The site on this Enterococcus KTSC domain-containing protein posed a mixed chemical problem: an antibody Fv had to cover exposed aromatic rings while accommodating two neighbouring arginines and several polar loop residues. All structures were computed, and each mutation's effect was inferred from the modelled interface rather than measured.

Target sequence: MRMTPVKSSFLSAFGYDRDSKELCVVFPSGAYTHSGVPQNIYEGLSTAQSKDFFYRRHIAQYPIRKEN

Starting Fv: VH: QVQLVQSEAEVKKPGSSVKVSCKASGGTFSSNIVSWVRQAPGQGLEWMGGIFALFGDANYAQKFQGRVTITADKSTSTAYMELSSLRSEDTAVYYCARESDDLSESSLLTLAYWGQGTLVTVSS VL: DIQMTQSPSSLSASVGDRVTITCRASQSINNNLNWYQQKPGKAPKLLIYAASNLQSGVPSRFSGSGSGTDFTLTISSLQPEDFATYYCQQSKTFPLTFGQGTKVEIK

In silico complex, binder last:
Amino acid sequence: MRMTPVKSSFLSAFGYDRDSKELCVVFPSGAYTHSGVPQNIYEGLSTAQSKDFFYRRHIAQYPIRKEN
Amino acid sequence: QVQLVQSEAEVKKPGSSVKVSCKASGGTFSSNIVSWVRQAPGQGLEWMGGIFALFGDANYAQKFQGRVTITADKSTSTAYMELSSLRSEDTAVYYCARESDDLSESSLLTLAYWGQGTLVTVSS
Amino acid sequence: DIQMTQSPSSLSASVGDRVTITCRASQSINNNLNWYQQKPGKAPKLLIYAASNLQSGVPSRFSGSGSGTDFTLTISSLQPEDFATYYCQQSKTFPLTFGQGTKVEIK
């Protein structure tokens, strides 16, 4: 999965796998993976002016696991 | 409905620390940002910082960087603000505040819910 | 940081008056501007969000307008319970910042 760096208040990187529908996000506390994320939601994050706010509003609700 | 209940008023000596609690009930705690705002006597409102409770990540105003620590306990829906190296100018009412549960872009980071405030008095 | 400047710092008015308070941001905040009312000894209360949206339960005599850098709170007919201090706040980016406040007093 290719990770895209982000300059924002909390989110520092994200990446998406179209086949598995998994979105990985990196925060100061660690890396997390959301499942079942539609491609249009990933595209919304990619183009969002505020990626922190987009994440909280549209992505945080998807099932999640913390990466080791 | 969302309610924010803060810990009781405190009197502290200079050089000490204070930790104020903010217990949330109703609504969703983890996906929201809880902010801390203070108001010195006769003065305006000053944002100190906020925490994304889901992961425990906090952002601080530069003025307080290094002296303030904001934490959250998801299991009790409680946020905490700890201010160290207290000085007389830290005498203020400290509020916790939280954005609306309305998930529209127009309501992001609005401070829709406020705690009752906690007076911290710093005197010798 | 985005600086918020309110004008006037205080004003005196009579019941029934139309009151106008202005807020200026040091850079564009689009419509990310909120207004609060605070009475002595009480927590602030949200009145207006996103420049012009009335918060639920707030009387229709309150209205907000503006975008970019210049914003206005209007009270169309001042009531006895409206004597308070009013704050604007930008919600575009961290750190969140407030105007210095406008005290509305009885004439």
């Amino acid at each position: 999965m290719r990770m895209t760096p982000v300059k924002s208040s909390f989110l520092s990187a994200f990446g998406y796998d179209r086949d598995s529908k998994e979105l990985c996000v990196v925060f100061p506390s660690g890396a997390y993976t959301h499942s079942g994320v539609p491609q249009n939601i990933y595209e919304g994050l990619s183009t969002a002016q505020s990626k922190d706010f987009f994440y909280r509003r549209h992505i945080a609700q998807y099932p999640i696991r913390k990466e080791n | 409905q969302v309610q924010l209940v803060q810990s009781e008023a405190e009197v502290k000596k200079p050089g000490s620390s204070v930790k104020v609690s903010c217990k949330a009930s109703g609504g969703t705690f983890s996906s929201n940002i809880v902010s801390w705002v203070r108001q010195a006597p006769g003065q305006g409102l000053e944002w100190m910082g906020g925490i994304f409770a889901l992961f425990g990540d906090a952002n601080y105003a530069q003025k307080f960087q290094g002296r303030v620590t904001i934490t959250a306990d998801k299991s009790t829906s409680t946020a905490y603000m700890e201010l160290s190296s207290l000085r007389s100018e830290d005498t203020a009412v400290y509020y916790c505040a939280r954005e609306s549960d309305d998930l529209s872009e127009s309501s992001l980071l609005t401070l829709a819910y406020w705690g009752q405030g906690t007076l911290v008095t710093v005197s010798s | 940081d985005i600086q918020m400047t309110q004008s006037p710092s205080s004003l005196s008015a009579s019941v029934g008056d139309r009151v106008t308070i202005t807020c200026r941001a040091s850079q564009s905040i689009n419509n990310n501007l909120n207004w609060y009312q605070q009475k002595p000894g009480k927590a602030p209360k949200l009145l207006i969000y996103a420049a012009s949206n009335l918060q639920s339960g707030v009387p229709s005599r309150f209205s907000g307008s503006g975008s970019g850098t210049d914003f206005t709170l209007t009270i169309s007919s001042l009531q006895p319970e409206d004597f308070a201090t009013y704050y604007c706040q930008q919600s575009k980016t961290f750190p969140l910042t407030f105007g210095q406040g406008t005290k509305v007093e009885i004439k």

Numbering is sequential along each chain. Antibody residues are labelled heavy or light, and unlabelled residues belong to the target. Initially, heavy CDR-H2 covered Phe10, Phe27, Tyr32, Tyr55 and Ile64, heavy CDR-H3 met the helical residues Phe53, Arg56 and Arg57, and light Phe94 lay against Ser9 and Phe10. Each variant was compared with the baseline, the best design to that point.

Heavy Leu103 to Asp with heavy Leu109 to Phe, both in CDR-H3, improved predicted binding. A backbone hydrogen bond to Arg57 gave way to a salt bridge, and heavy Ser31 and Asn32 also bonded to that arginine. Heavy residue 109 left Phe53 and only grazed Ser9 and Arg56. Charge pairing plausibly helped, although neither mutation was isolated. Both entered the baseline.

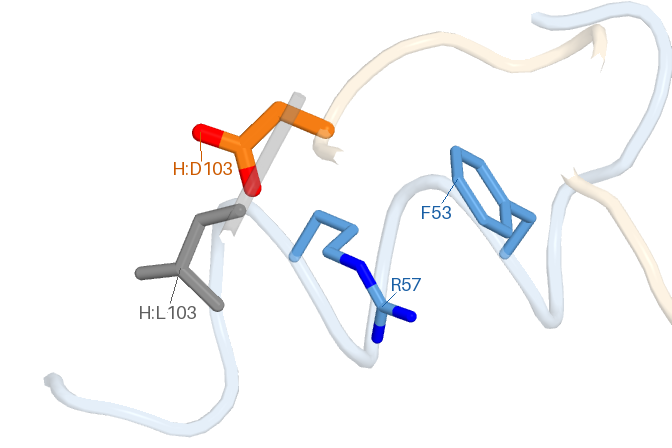
Heavy Leu103 to Asp near Phe53 and Arg57, with the old side chain gray, the new one orange and target residues blue. Dashes in these pictures mark polar contacts in a single prediction; the text counts only contacts that most of the models share.

Heavy Asn59 to Lys, in CDR-H2, gave a stronger predicted binder and was retained. Both residues hydrogen-bonded to the Ser9 backbone and rested on Phe10, while heavy Ser31 and Asp103 lost their bonds to Arg57. These contacts did not explain the gain.

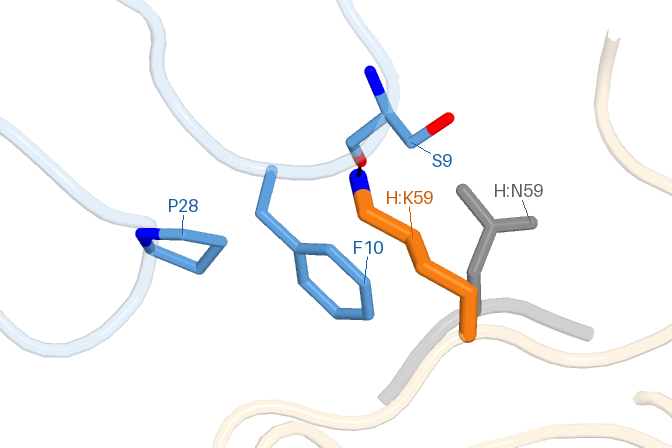
Heavy Asn59 to Lys near Ser9, Phe10 and Pro28.

With heavy Asp57 to Tyr and light Phe94 to Leu, modelled engagement waned sharply, and the pair was discarded. No reliable pose emerged. The aspartate had hydrogen-bonded to both the backbone and side chain of Ser29, an arrangement a bulky phenol would struggle to copy, but either mutation could have been responsible.

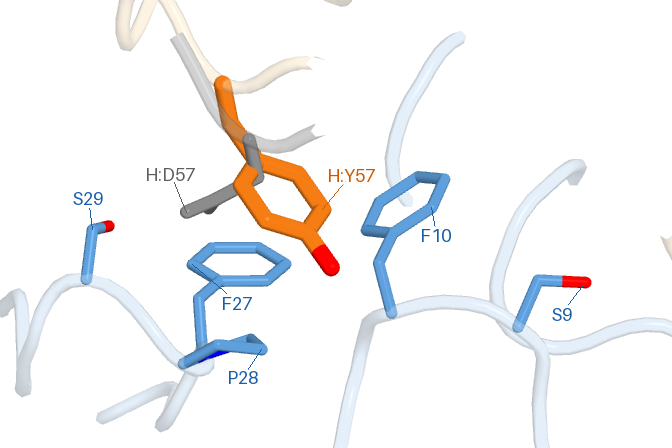
Heavy Asp57 to Tyr near Phe10, Pro28 and Ser29.

Predicted affinity rose greatly for heavy Leu108 to Lys with heavy Phe109 to Tyr, and this variant became the baseline. The lysine kept the packing on Phe53, as its long hydrocarbon stem allows, and the tyrosine turned a glancing contact into a hydrogen bond to Ser9. Heavy Asp103 regained its salt bridge, and heavy Glu105 reached Gln49. The two mutations' shares were unresolved.

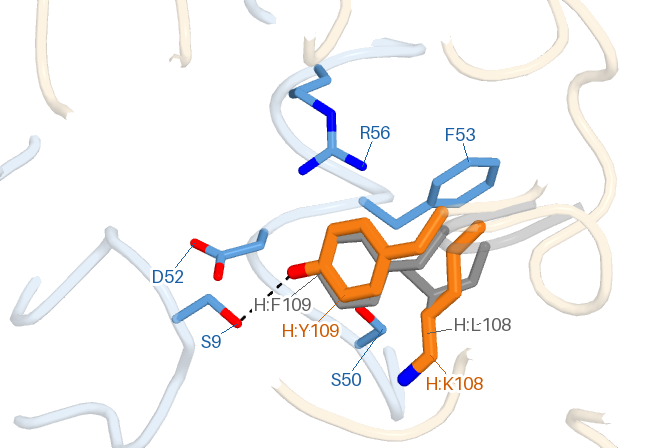
Heavy Leu108 to Lys and heavy Phe109 to Tyr near Ser9, Phe53 and Arg56.

With heavy Asp57 to Tyr and heavy Lys108 to Pro, the computed hold loosened greatly, and neither was kept. The tyrosine touched Phe10 and Pro28 but made neither Ser29 hydrogen bond. The proline still met Phe53, yet heavy Glu105 lost Gln49 and Ser50, and heavy Tyr109 lost Ser9, suggesting that the restricted backbone had reshaped CDR-H3.

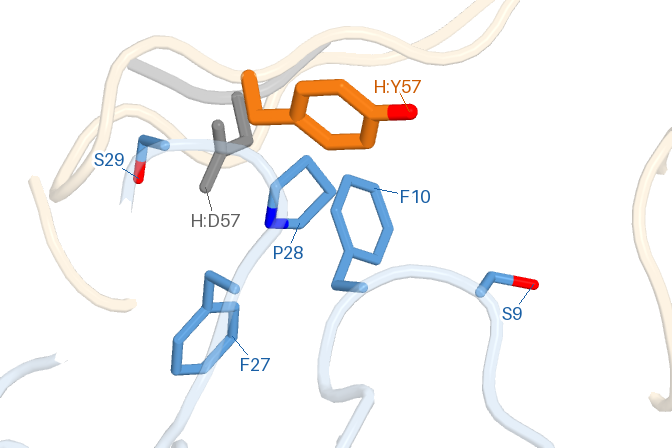
Heavy Asp57 to Tyr beside Phe10, Pro28 and Ser29.

Heavy Glu105 to Met with light Phe94 to Thr made a worse predicted binder and was dropped. The methionine stayed on Ser50 and Phe53 but gave up Gln49 and a hydrogen bond to the Ser50 backbone. The threonine bonded to Ser9 but no longer covered Phe10. Either loss might have outweighed the new bond.

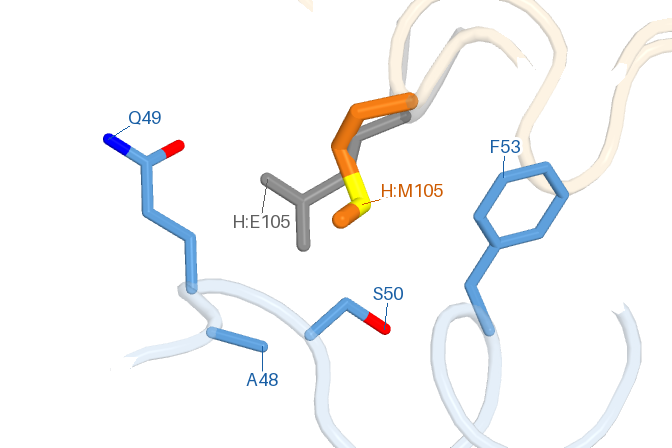
Heavy Glu105 to Met near Gln49, Ser50 and Phe53.

Heavy Glu99 to Met with light Phe94 to Leu severely impaired modelled binding and was rejected. The leucine preserved the packing on Ser9 and Phe10. The neutral methionine, however, merely rested on Arg56, whereas the CDR-H3 glutamate had paired with both arginines. Arg57 also lost hydrogen bonds to heavy Asn32, Ser100 and Asp102, and a new bridge from heavy Asp103 to Arg56 evidently did not compensate.

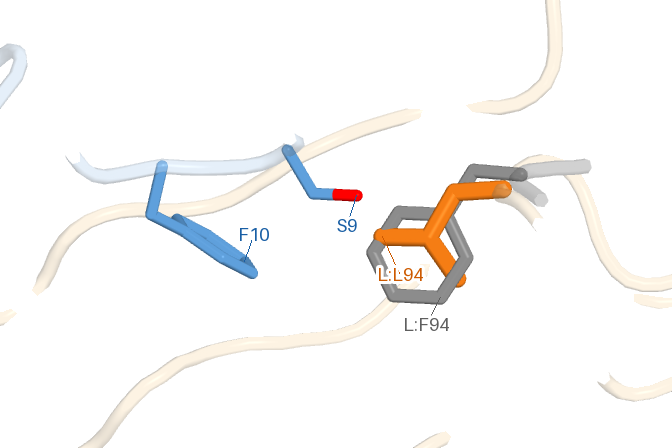
Light Phe94 to Leu near Ser9 and Phe10.

Light Phe94 to Leu alone was predicted to bind much like the baseline, which was left in place. Leucine covered the same two residues, suggesting that this CDR-L3 position needed nonpolar bulk more than a ring. The result pointed to heavy Met99 as the cause of the preceding loss and, less directly, to heavy Tyr57 in the earlier pairing with this leucine.

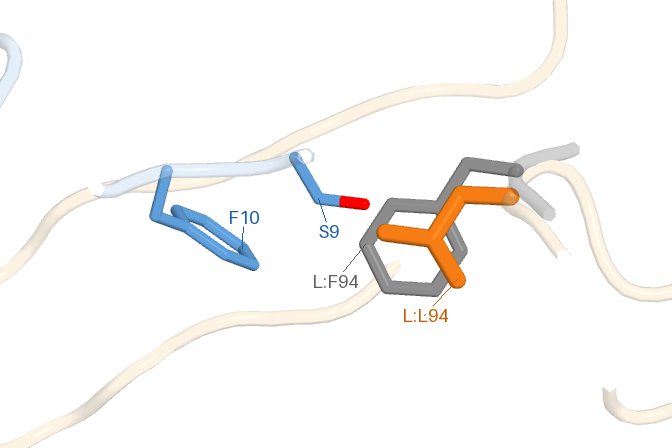
Light Phe94 to Leu beside Ser9 and Phe10.

With heavy Phe55 to Met and heavy Ala58 to Gln, computed engagement persisted essentially unchanged, and neither was adopted. The flexible, nonpolar methionine met Phe27, Tyr32, Tyr55 and Ile64 just as the ring had. The glutamine, like the alanine, only brushed Phe10.

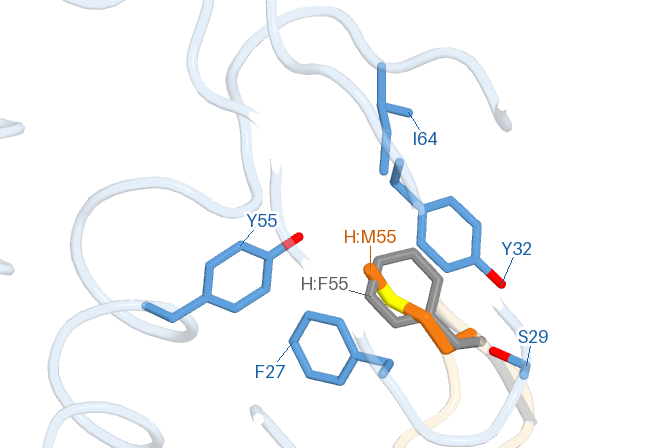
Heavy Phe55 to Met near Phe27, Tyr32, Tyr55 and Ile64.

Predicted affinity went up for heavy Leu54 to Lys with light Asn32 to Tyr, and both were carried forward. The leucine had scarcely reached Tyr55 and Ala60, whereas the lysine lay against Ala60 and hydrogen-bonded to its backbone. The CDR-L1 tyrosine added only a marginal contact with Gln49. The lysine thus seemed the likelier contributor, though it was not tested alone.

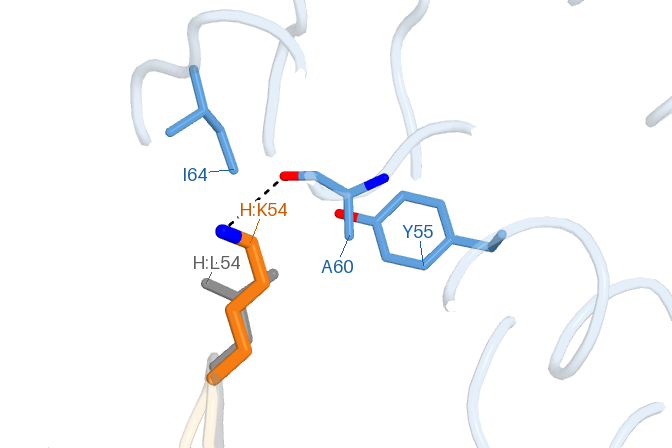
Heavy Leu54 to Lys near Tyr55, Ala60 and Ile64.

With heavy Lys59 to Asn and heavy Asp103 to Leu, the modelled hold loosened, so both reversions were discarded. The asparagine kept the lysine's contacts, while the leucine replaced the Arg57 salt bridge with simple packing. Because lysine had already outperformed asparagine on its own, the lost charge could not be assigned all the blame.

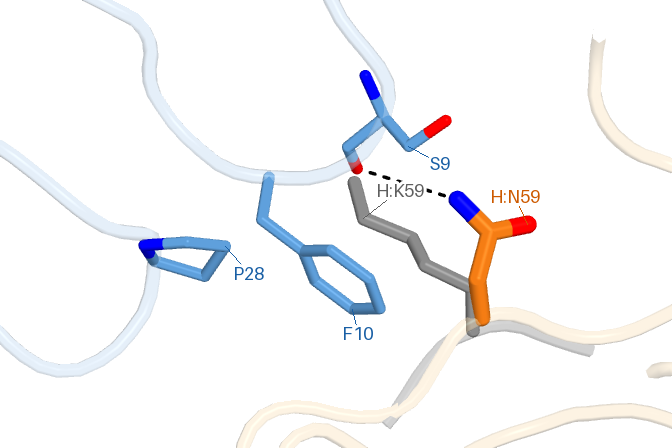
Heavy Lys59 to Asn near Ser9, Phe10 and Pro28.

Heavy Asn32 to Phe with heavy Glu105 to Tyr gave a worse predicted binder and was set aside. The tyrosine spread from Ser50 and Phe53 onto Ala48, Gln49 and Phe54, but the CDR-H1 phenylalanine could only lean on Arg57, where the asparagine had hydrogen-bonded. Broader packing apparently did not offset the polar groups removed.

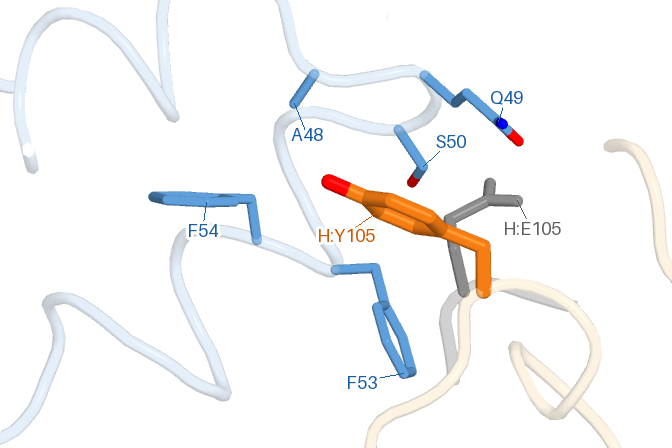
Heavy Glu105 to Tyr near Ala48, Gln49, Ser50, Phe53 and Phe54.

Heavy Ile33 to Thr with heavy Asp103 to Met impaired predicted binding and was not kept. The smaller threonine largely withdrew from Phe10 and Arg56, and the methionine touched Arg57 without pairing with its charge. Either change could have mattered, and new bonds from heavy Ser31, Glu99 and Tyr109 to the arginines did not rescue the variant.

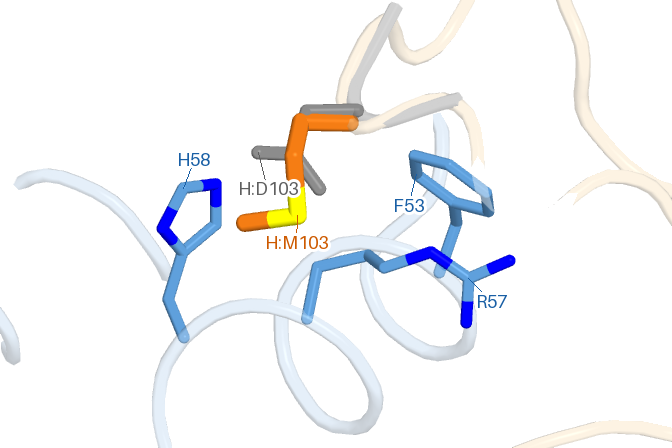
Heavy Asp103 to Met near Phe53, Arg57 and His58.

Heavy Phe52 to Glu with heavy Lys54 to Leu produced a far weaker predicted binder and was rejected. The variant could not be placed with confidence. The phenylalanine had nestled among Phe10, Phe27, Tyr55 and Arg56, where burying a carboxylate would probably be costly. It was the likelier culprit, since earlier baselines had tolerated heavy Leu54.

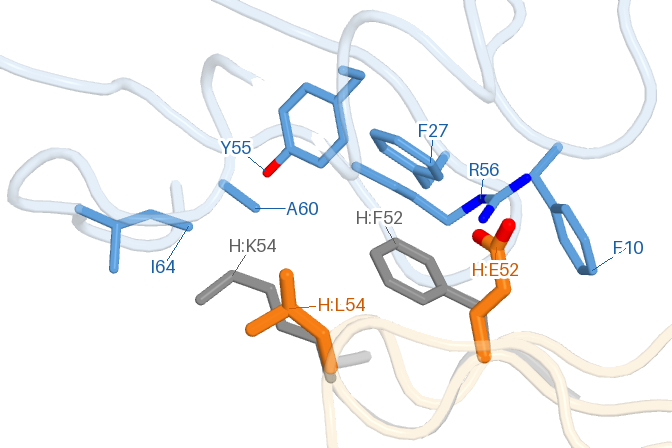
Heavy Phe52 to Glu and heavy Lys54 to Leu, laid onto the baseline pose near Phe10, Phe27, Tyr55, Arg56 and Ala60.

With heavy Ser100 to Asp, modelled engagement persisted about unchanged, and the serine stayed. Both residues bonded to Arg57 through the backbone, so the added charge presumably had little to contribute.

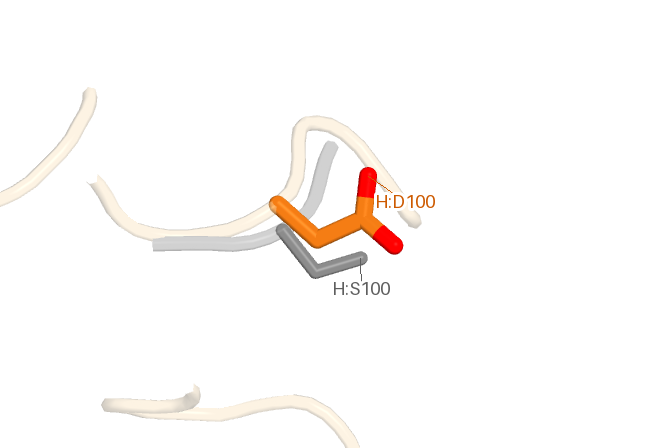
Heavy Ser100 to Asp, with no target residue close enough to draw.

Predicted affinity fell steeply for heavy Lys108 to Ile, which was discarded. The isoleucine kept Phe53 but lost Ser50. Although heavy Tyr109 gained a bond to Asp52, heavy Asn32 and Asp102 lost theirs to Arg57, and heavy Lys54 released the Ala60 backbone. Leucine and proline had also touched Phe53 in poorer variants, suggesting that lysine's reach or charge mattered beyond that packing.

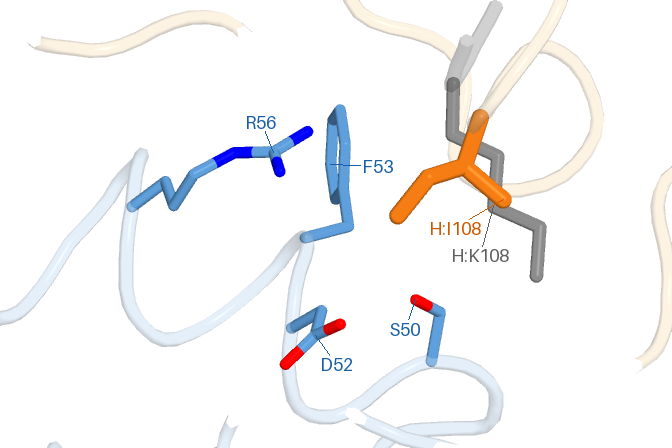
Heavy Lys108 to Ile near Ser50, Asp52, Phe53 and Arg56.

The best design carried heavy Lys54, Lys59, Asp103, Lys108 and Tyr109, together with light Tyr32. Its interface was modelled with confidence, and it was predicted to bind far better than the starting Fv.

Final Fv: VH: QVQLVQSEAEVKKPGSSVKVSCKASGGTFSSNIVSWVRQAPGQGLEWMGGIFAKFGDAKYAQKFQGRVTITADKSTSTAYMELSSLRSEDTAVYYCARESDDDSESSKYTLAYWGQGTLVTVSS VL: DIQMTQSPSSLSASVGDRVTITCRASQSINNYLNWYQQKPGKAPKLLIYAASNLQSGVPSRFSGSGSGTDFTLTISSLQPEDFATYYCQQSKTFPLTFGQGTKVEIK

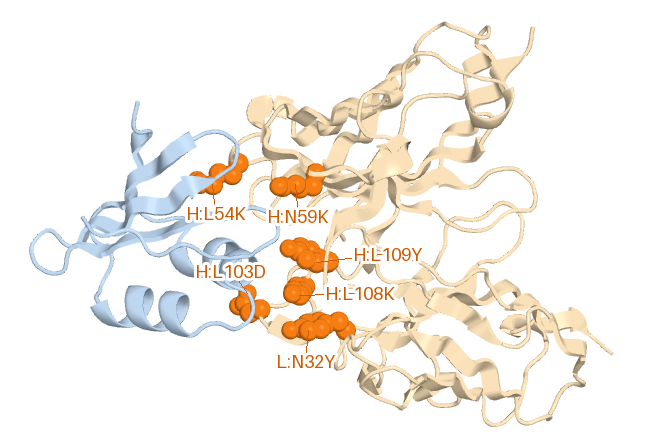
The final complex, with the target pale blue, the binder pale orange and side chains that differ from the start as orange spheres.

Overall, the predictions favored a nonpolar core with polar partners around it. Heavy Phe52, heavy Ile33 and nonpolar side chains at heavy 55 and light 94 covered the aromatic surface, with methionine and leucine tolerated at the latter two positions, respectively. The arginines were best met by heavy Glu99 and Asp103 and the amide of heavy Asn32. At the edges, the models preferred heavy Asp57 at Ser29, heavy Lys59 and Tyr109 at Ser9, heavy Lys54 at Ala60, and heavy Glu105 and Lys108 at Ser50 and Phe53. They argued against charge at heavy 52, a bulky ring at heavy 57, isoleucine or proline at heavy 108, and nonpolar replacements for the arginines' polar partners, although most of these preferences rested on paired mutations.